The target is an SMP-30/gluconolactonase/LRE family protein from Chloroflexota.

Target sequence: MEMIANYHCVTGEGPIWHSDEKKLYWLDIPAGSIFRYDPFTNAHEKVYTGPQIGGITIQADGNLLLFMEKGAVAIWDGKELHYVIESLEGEENSRFNDVIAAPNGSVFCGTMSTDKTAGTLYRMDVDGSIRPIVTGIGISNGLGFTTDCSWMYYTDSTARTIYRYRINPKNSEISDRSVFVTTPPDDGIPDGMTVDSENHVWSARWDGWALYRYSPEGQQVEKIDFNTKKVSCPTFAEDPLARDGKKDSFTHMYVTTAGGDNQKENGDQSGALFRLNPKISGKPEFRSQIFL

Starting minibinder sequence: FSFEYDESDSPRDNALELMREMQDEFFEETKDFPSEDKKEAKKELREFLKRFKKEIKRAEEEGASNEEYKEIIDRFAAEFVEFIERLLRRFR

This is the structural model for those sequences.
């Protein structure tokens, strides 16, 4: 495990590999910051600051789609911000959290609960429309797809539950919810996730000092310990030395962490970005195709 | 470019699929445009897609039949071919 960058993120999140640029993007949510890492040069920098961003996807054209405070959604083209949704009714005091692009270009994007309103998992379609899909959520979090896109995993952090939904990849309709894993209270709170090429689920633990790996049957098969309390989200990325276009090239994993504002409590590596070699390949993320 | 309406999908799902496929074709045909030309072409695509969305929304509100949805979708698919050809003539 290698520390790549330490911006002391309060809430490091949303790591995603941009395969056109061969660079990793990630966030510090409360700071409204986007960071970028080039593994070929080992350079990293902050490339954006603005309102809070809970999650991002990569658009088919290579721009970032930002899921923000107040339920706002905007395209960032590397220079300017172009809003698709300026504010979402009912989310004025909340924000988006984790998100994922679906194979048909839609996005599953969910919100934080507040004192007055439960969180909601929404689906945003390519025409820019947004619809509630699942209500009554505590903290909408980690999502992932099986390799054949017949199943979608979904985390409610407050419920300490990872659900599994059947999904139709053509229209992103979900059904047949079941419990995949419930997490013990002693292991922290399930946060972000990713699914590898063998359909294992990698689930981070906020306040749990670890990243967990589950088989497709829901059996814990690996635990990777961190020297930082708040492990927030894993993502797969290409090896910088890999040949272009090879599916097996997704052999690196980046992991975000949080709590960099209180290293005494959270550990002295809190809020850093890490890289590890999980000895298994991931897969590229789907891209969203939301038109402004 | 061509689009085939899928009778096994809802009218709305067909409209979303056409919208996705038109965007894919646009990006492929304009990928080598100079930056300023690409920005102008994107603005025109936005206006085209806004017209399409508006017609689909109106059809939904009026309770249009599957055949009426298909007519809208087929017409916009044909108009999109002409739209792309005009862009290529202007920006090439």

All structures and effects on binding described here are predicted by a model, and none has been measured in a laboratory.

## Variant 1: D13F and D37G

With D13F and D37G in the binder, computed binding goes down. Asp13, in helix 1, hydrogen-bonds to the target's Asn171, whereas phenylalanine can only rest against that residue and neighboring Lys170. Binder position 37 has no lasting target contact either way, but glycine may destabilize helix 2. Either mutation could be responsible, and the starting design remains the parent sequence.

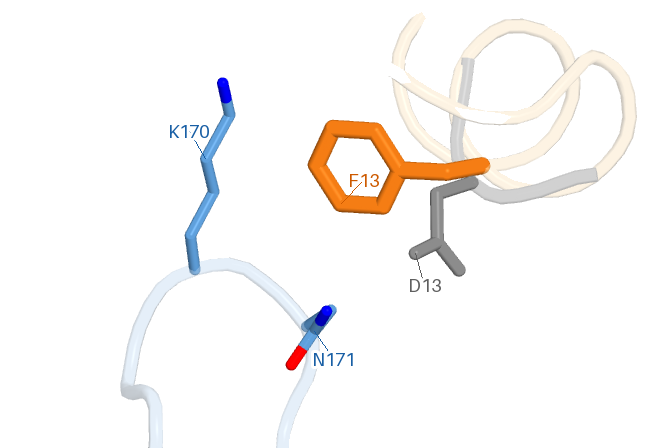
D13F beside target Lys170 and Asn171, with the old side chain gray, the new one orange and the target's residues blue. Only one of the repeated predictions is pictured each time, with dashes for its possible hydrogen bonds; a bond that most other predictions lack is treated as absent in the text.

## Variant 2: L16D and D24Y

L16D and D24Y send computed binding sharply down. In the parent's first helix, Leu16 lies against target Asp125 and Asp127, and Asp24 hydrogen-bonds to target Gln289. The variant cannot be placed reliably, so its contacts are unknown. Repulsion from putting an aspartate beside two others is plausible, though the tyrosine may also contribute.

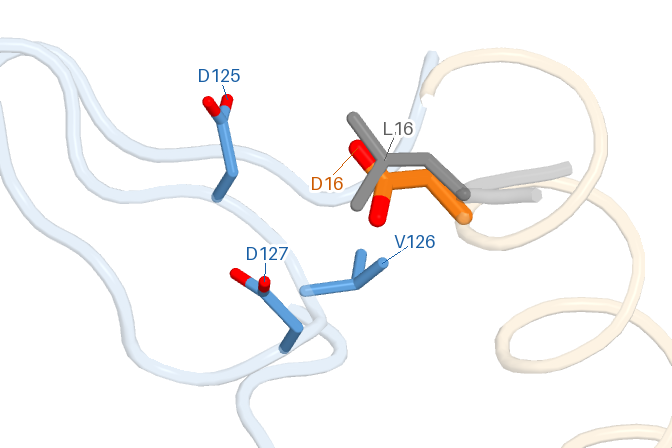
L16D with target Asp125, Val126 and Asp127.

## Variant 3: L16V and R20A

Pairing L16V with R20A also takes computed binding far down. Val16 reaches target Val126 and Asp127 but not Asp125. Arg20 lies along target Asn104 and Gln289, which alanine only grazes. The binder also loses its salt bridges from Asp9 and Lys42 and its hydrogen bond from Asp13, suggesting that the shorter side chains unsettle the wider interface.

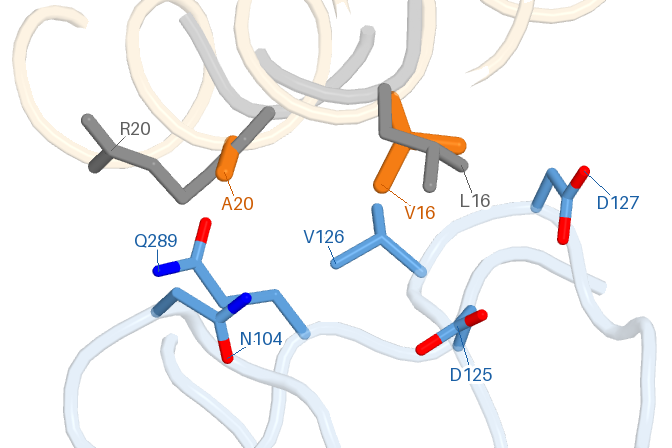
L16V and R20A among target Asn104, Asp125, Val126, Asp127 and Gln289.

## Variant 4: R46Q and K53V

When R46Q and K53V enter helix 2, computed binding goes up. Arg46 leans on target Phe291, while Gln46 meets target Leu292 and hydrogen-bonds to its backbone. Val53 stays against target Asp127 but gives up lysine's hydrogen bond to that residue's backbone.

Binder Phe27 and Lys42 now reach target Phe291, and binder Lys50 reaches target Leu292. A closer fit around the target's nonpolar C-terminal residues may explain the gain. Both mutations pass into the parent sequence.

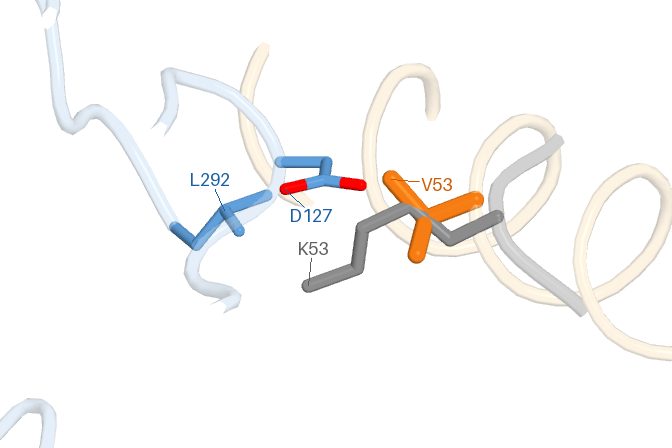
K53V with target Asp127 and Leu292.

## Variant 5: S10T and Q46R

S10T and the reversion Q46R leave computed binding about level. Binder position 10, in a loop, makes no persistent target contact as serine or threonine. Arg46 keeps glutamine's hydrogen bond to the backbone of target Leu292 and also touches target His82. Both side chains seem acceptable here, hinting that K53V matters more in the previous gain. The parent sequence is unchanged.

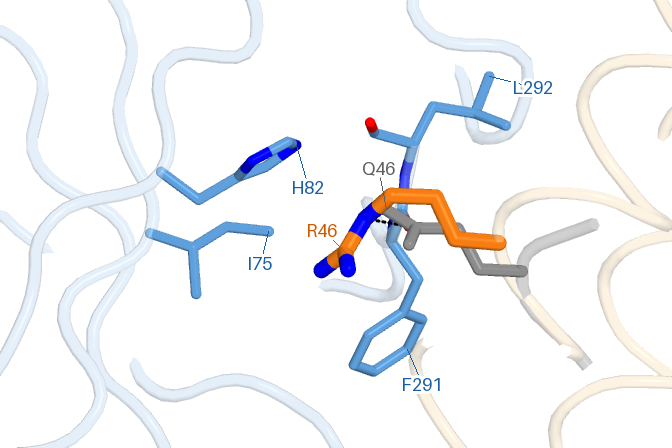
Q46R near target Ile75, His82, Phe291 and Leu292.

## Variant 6: L45M and V53K

Combining L45M with the reversion V53K brings computed binding down. Leu45 sits against target Phe291, but methionine only brushes the ring, and binder Phe27 and Lys42 lose it as Gln23 and Gln46 pick it up. Lys53 regains its hydrogen bond to the backbone of target Asp127. The result fits a preference for compact valine at 53, although the methionine prevents a clean comparison.

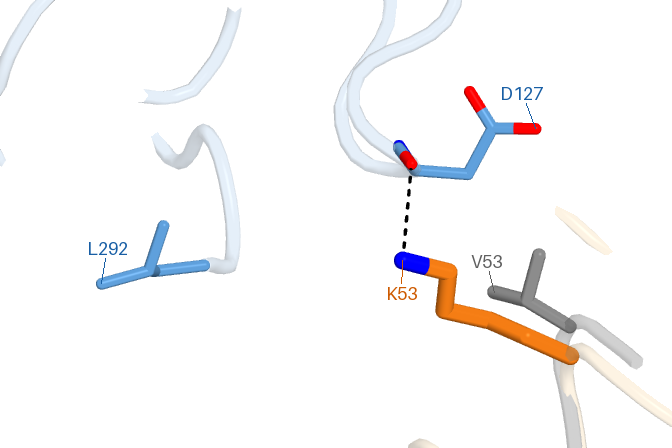
V53K alongside target Asp127 and Leu292.

## Variant 7: F27H and K42V

With F27H and K42V, computed binding drops steeply. Phe27 fits against target Ala60, Asp61 and Phe291, while Lys42 touches the latter two and forms a salt bridge with Asp61. Neither replacement holds a target contact, and binder Gln46 loses its hydrogen bond to target Leu292. The pair probably removes both nonpolar burial and charge pairing from one patch.

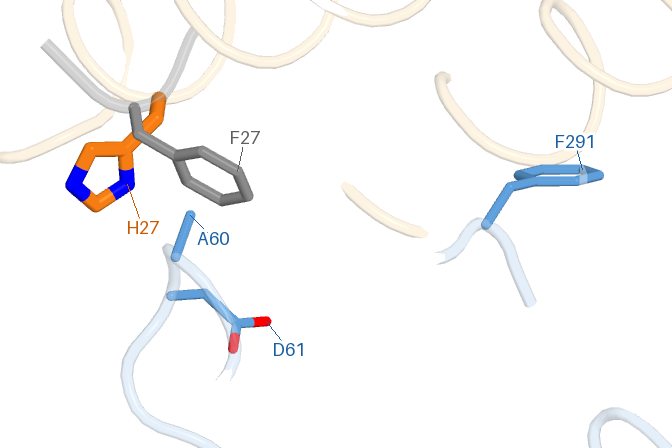
F27H with target Ala60, Asp61 and Phe291.

## Variant 8: F27L and Q46R

F27L together with Q46R moves computed binding up. Leu27 retains phenylalanine's partners on the target, Ala60, Asp61 and Phe291. Arg46 keeps the hydrogen bond to the backbone of target Leu292 and adds one to target His82. Binder Gln23 gains contact with target Phe291, while binder Lys42 and Leu45 lose it.

Since variant 5 carries Q46R with little effect, the gain probably comes from leucine or from the combination. A smaller hydrophobic side chain may settle into this patch more easily. Both mutations join the parent sequence.

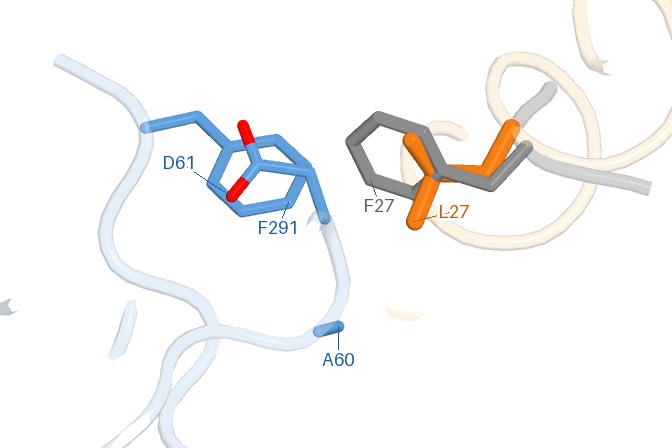
F27L with target Ala60, Asp61 and Phe291.

## Variant 9: R20F and R46L

After R20F and R46L, computed binding goes down by a wide margin. The parent's Arg20 rests on target Asn104 and Val126, and its Arg46 hydrogen-bonds to target His82 and Leu292. Neither new side chain can form hydrogen bonds, and both remove positive charge near a fairly acidic surface. These explanations are tentative, because the model finds no dependable arrangement for the complex.

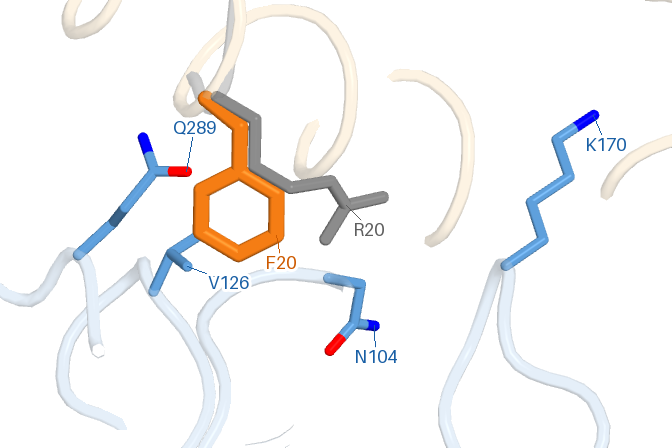
R20F laid onto the earlier design's pose, near target Asn104, Val126, Lys170 and Gln289.

## Variant 10: D13T and R46H

D13T and R46H lower computed binding. Thr13 loses aspartate's hydrogen bond to target Asn171 and scarcely reaches that loop. His46 settles on target Phe291 without arginine's hydrogen bonds to target His82 and Leu292, perhaps because it lacks the reach and flexibility of arginine or glutamine. A new salt bridge from binder Glu17 to target Lys170 apparently does not compensate.

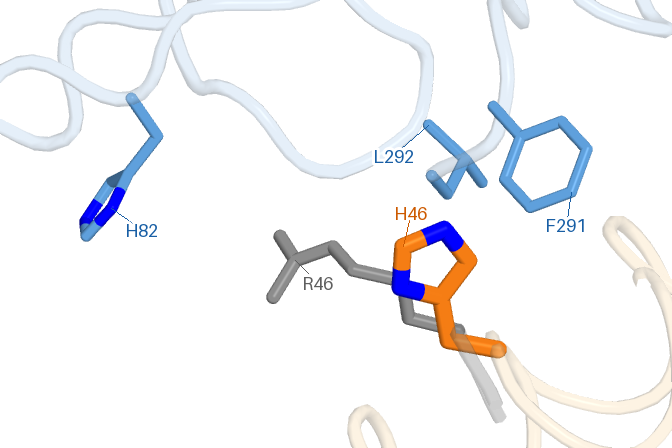
R46H among target His82, Phe291 and Leu292.

## Variant 11: D13Y and P34S

With D13Y and P34S, computed binding is essentially unchanged, and the parent sequence stays. Tyr13 trades the hydrogen bond to target Asn171 for packing against it and Lys170, while binder Asp6 and Asp9 lose their salt bridges to that lysine. Binder loop position 34 has no stable target contact before or after.

The new packing may offset the lost polar interactions. An aromatic ring thus seems tolerable at 13, which casts some suspicion on D37G in variant 1.

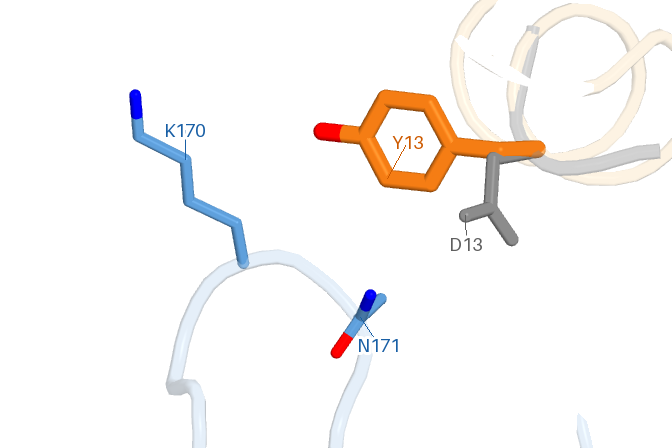
D13Y beside target Lys170 and Asn171.

## Variant 12: D9E and L27H

D9E plus L27H drives computed binding far down. Glu9 still touches target Lys170, but without aspartate's salt bridge. His27 only skims target Ala60 and Asp61 and loses leucine's contact with target Phe291. Both variants with histidine at 27 fare badly, suggesting that this site needs a nonpolar side chain, although each carries a second mutation.

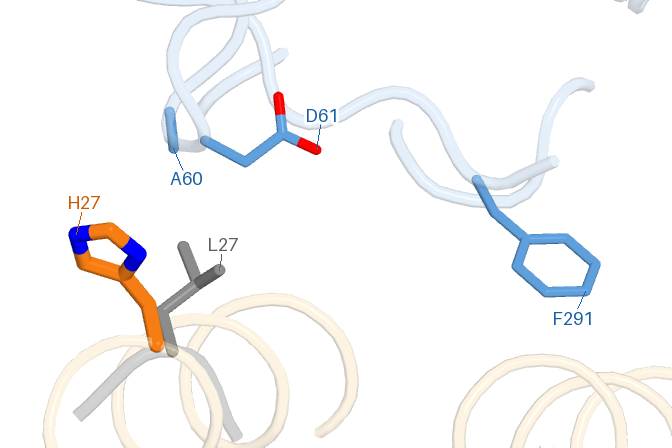
L27H with target Ala60, Asp61 and Phe291.

## Variant 13: Q23R and K50F

Q23R and K50F produce a large fall in computed binding. Gln23 hydrogen-bonds to the backbone of target Gln289 and lies against target Phe291, whereas Lys50 has only a glancing contact with target Leu292. No trustworthy complex emerges for the variant. Gln23 has more to lose, and the longer, charged arginine may not fit there, but the two effects cannot be separated.

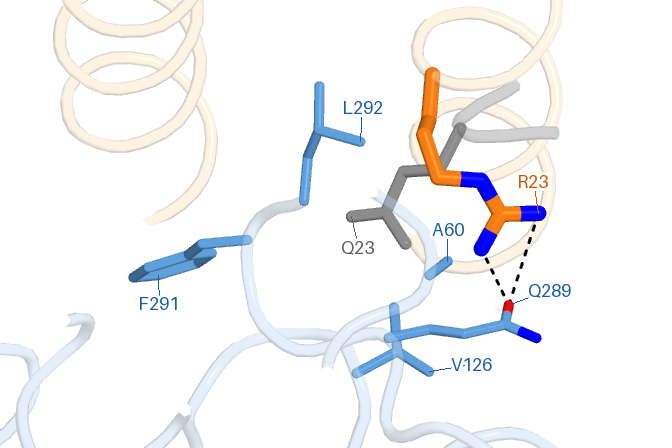
Q23R near target Ala60, Val126, Gln289, Phe291 and Leu292.

## Variant 14: M19Y and R20T

With M19Y and R20T, computed binding goes down sharply. Tyr19 keeps methionine's contacts with target Val126 and Asp127, but Thr20 hardly reaches arginine's partners, target Asn104 and Val126. Binder Gln23 and Leu27 shift from target Phe291 to Leu292, and binder Arg46 loses its hydrogen bond to target His82. As with alanine, a short side chain at 20 may leave helix 1 poorly supported, though the bulky tyrosine could also displace it.

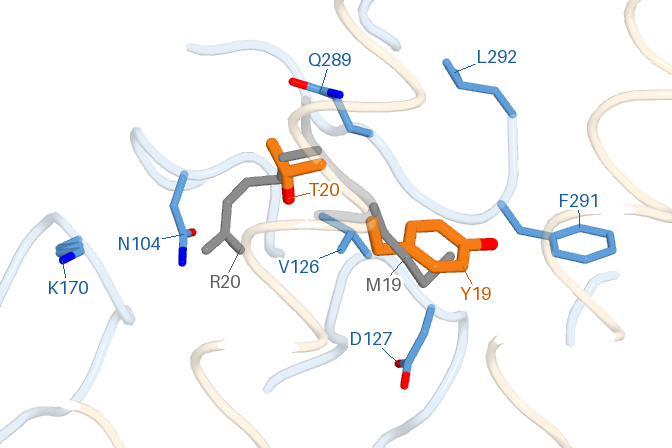
M19Y and R20T with nearby target residues, including Asn104, Val126, Asp127 and Gln289.

## What the predictions favor

The best design is variant 8, whose computed binding is far above that of the start and whose interface is predicted with confidence. Position 46 has returned to arginine, so its net mutations are F27L and K53V.

Final sequence: FSFEYDESDSPRDNALELMREMQDEFLEETKDFPSEDKKEAKKELREFLKRFVKEIKRAEEEGASNEEYKEIIDRFAAEFVEFIERLLRRFR

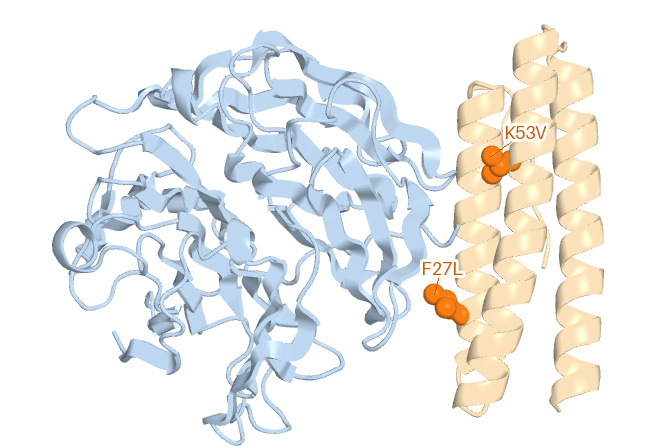
The whole final complex, with the target pale blue, the binder pale orange and the side chains changed by F27L and K53V as orange spheres.

In helix 1, the predictions favor hydrophobic Leu16 and Met19 against the target's stretch from Asp125 to Asp127, and a long arginine at 20 reaching target Asn104 and Val126. Polar Gln23 and Asp24 supply hydrogen bonds to target Gln289. Binder position 27 does best as a nonpolar residue, probably leucine, beside target Ala60, Asp61 and Phe291. Binder Arg12 forms salt bridges with target Asp125 and Asp127, though no variant tests it.

In helix 2, they favor Lys42 paired with target Asp61, arginine or glutamine at 46 to hydrogen-bond to the backbone of target Leu292, and a compact valine at 53. Binder aspartates 6, 9 and 13 complement target Lys170 and Asn171, although this edge appears more forgiving.

The changes to avoid are an acid at 16, replacement of Arg20, arginine at 23, histidine at 27, and side chains at 46 that give up the backbone hydrogen bond. Because every variant changes two residues, each of these preferences remains an inference from paired predictions.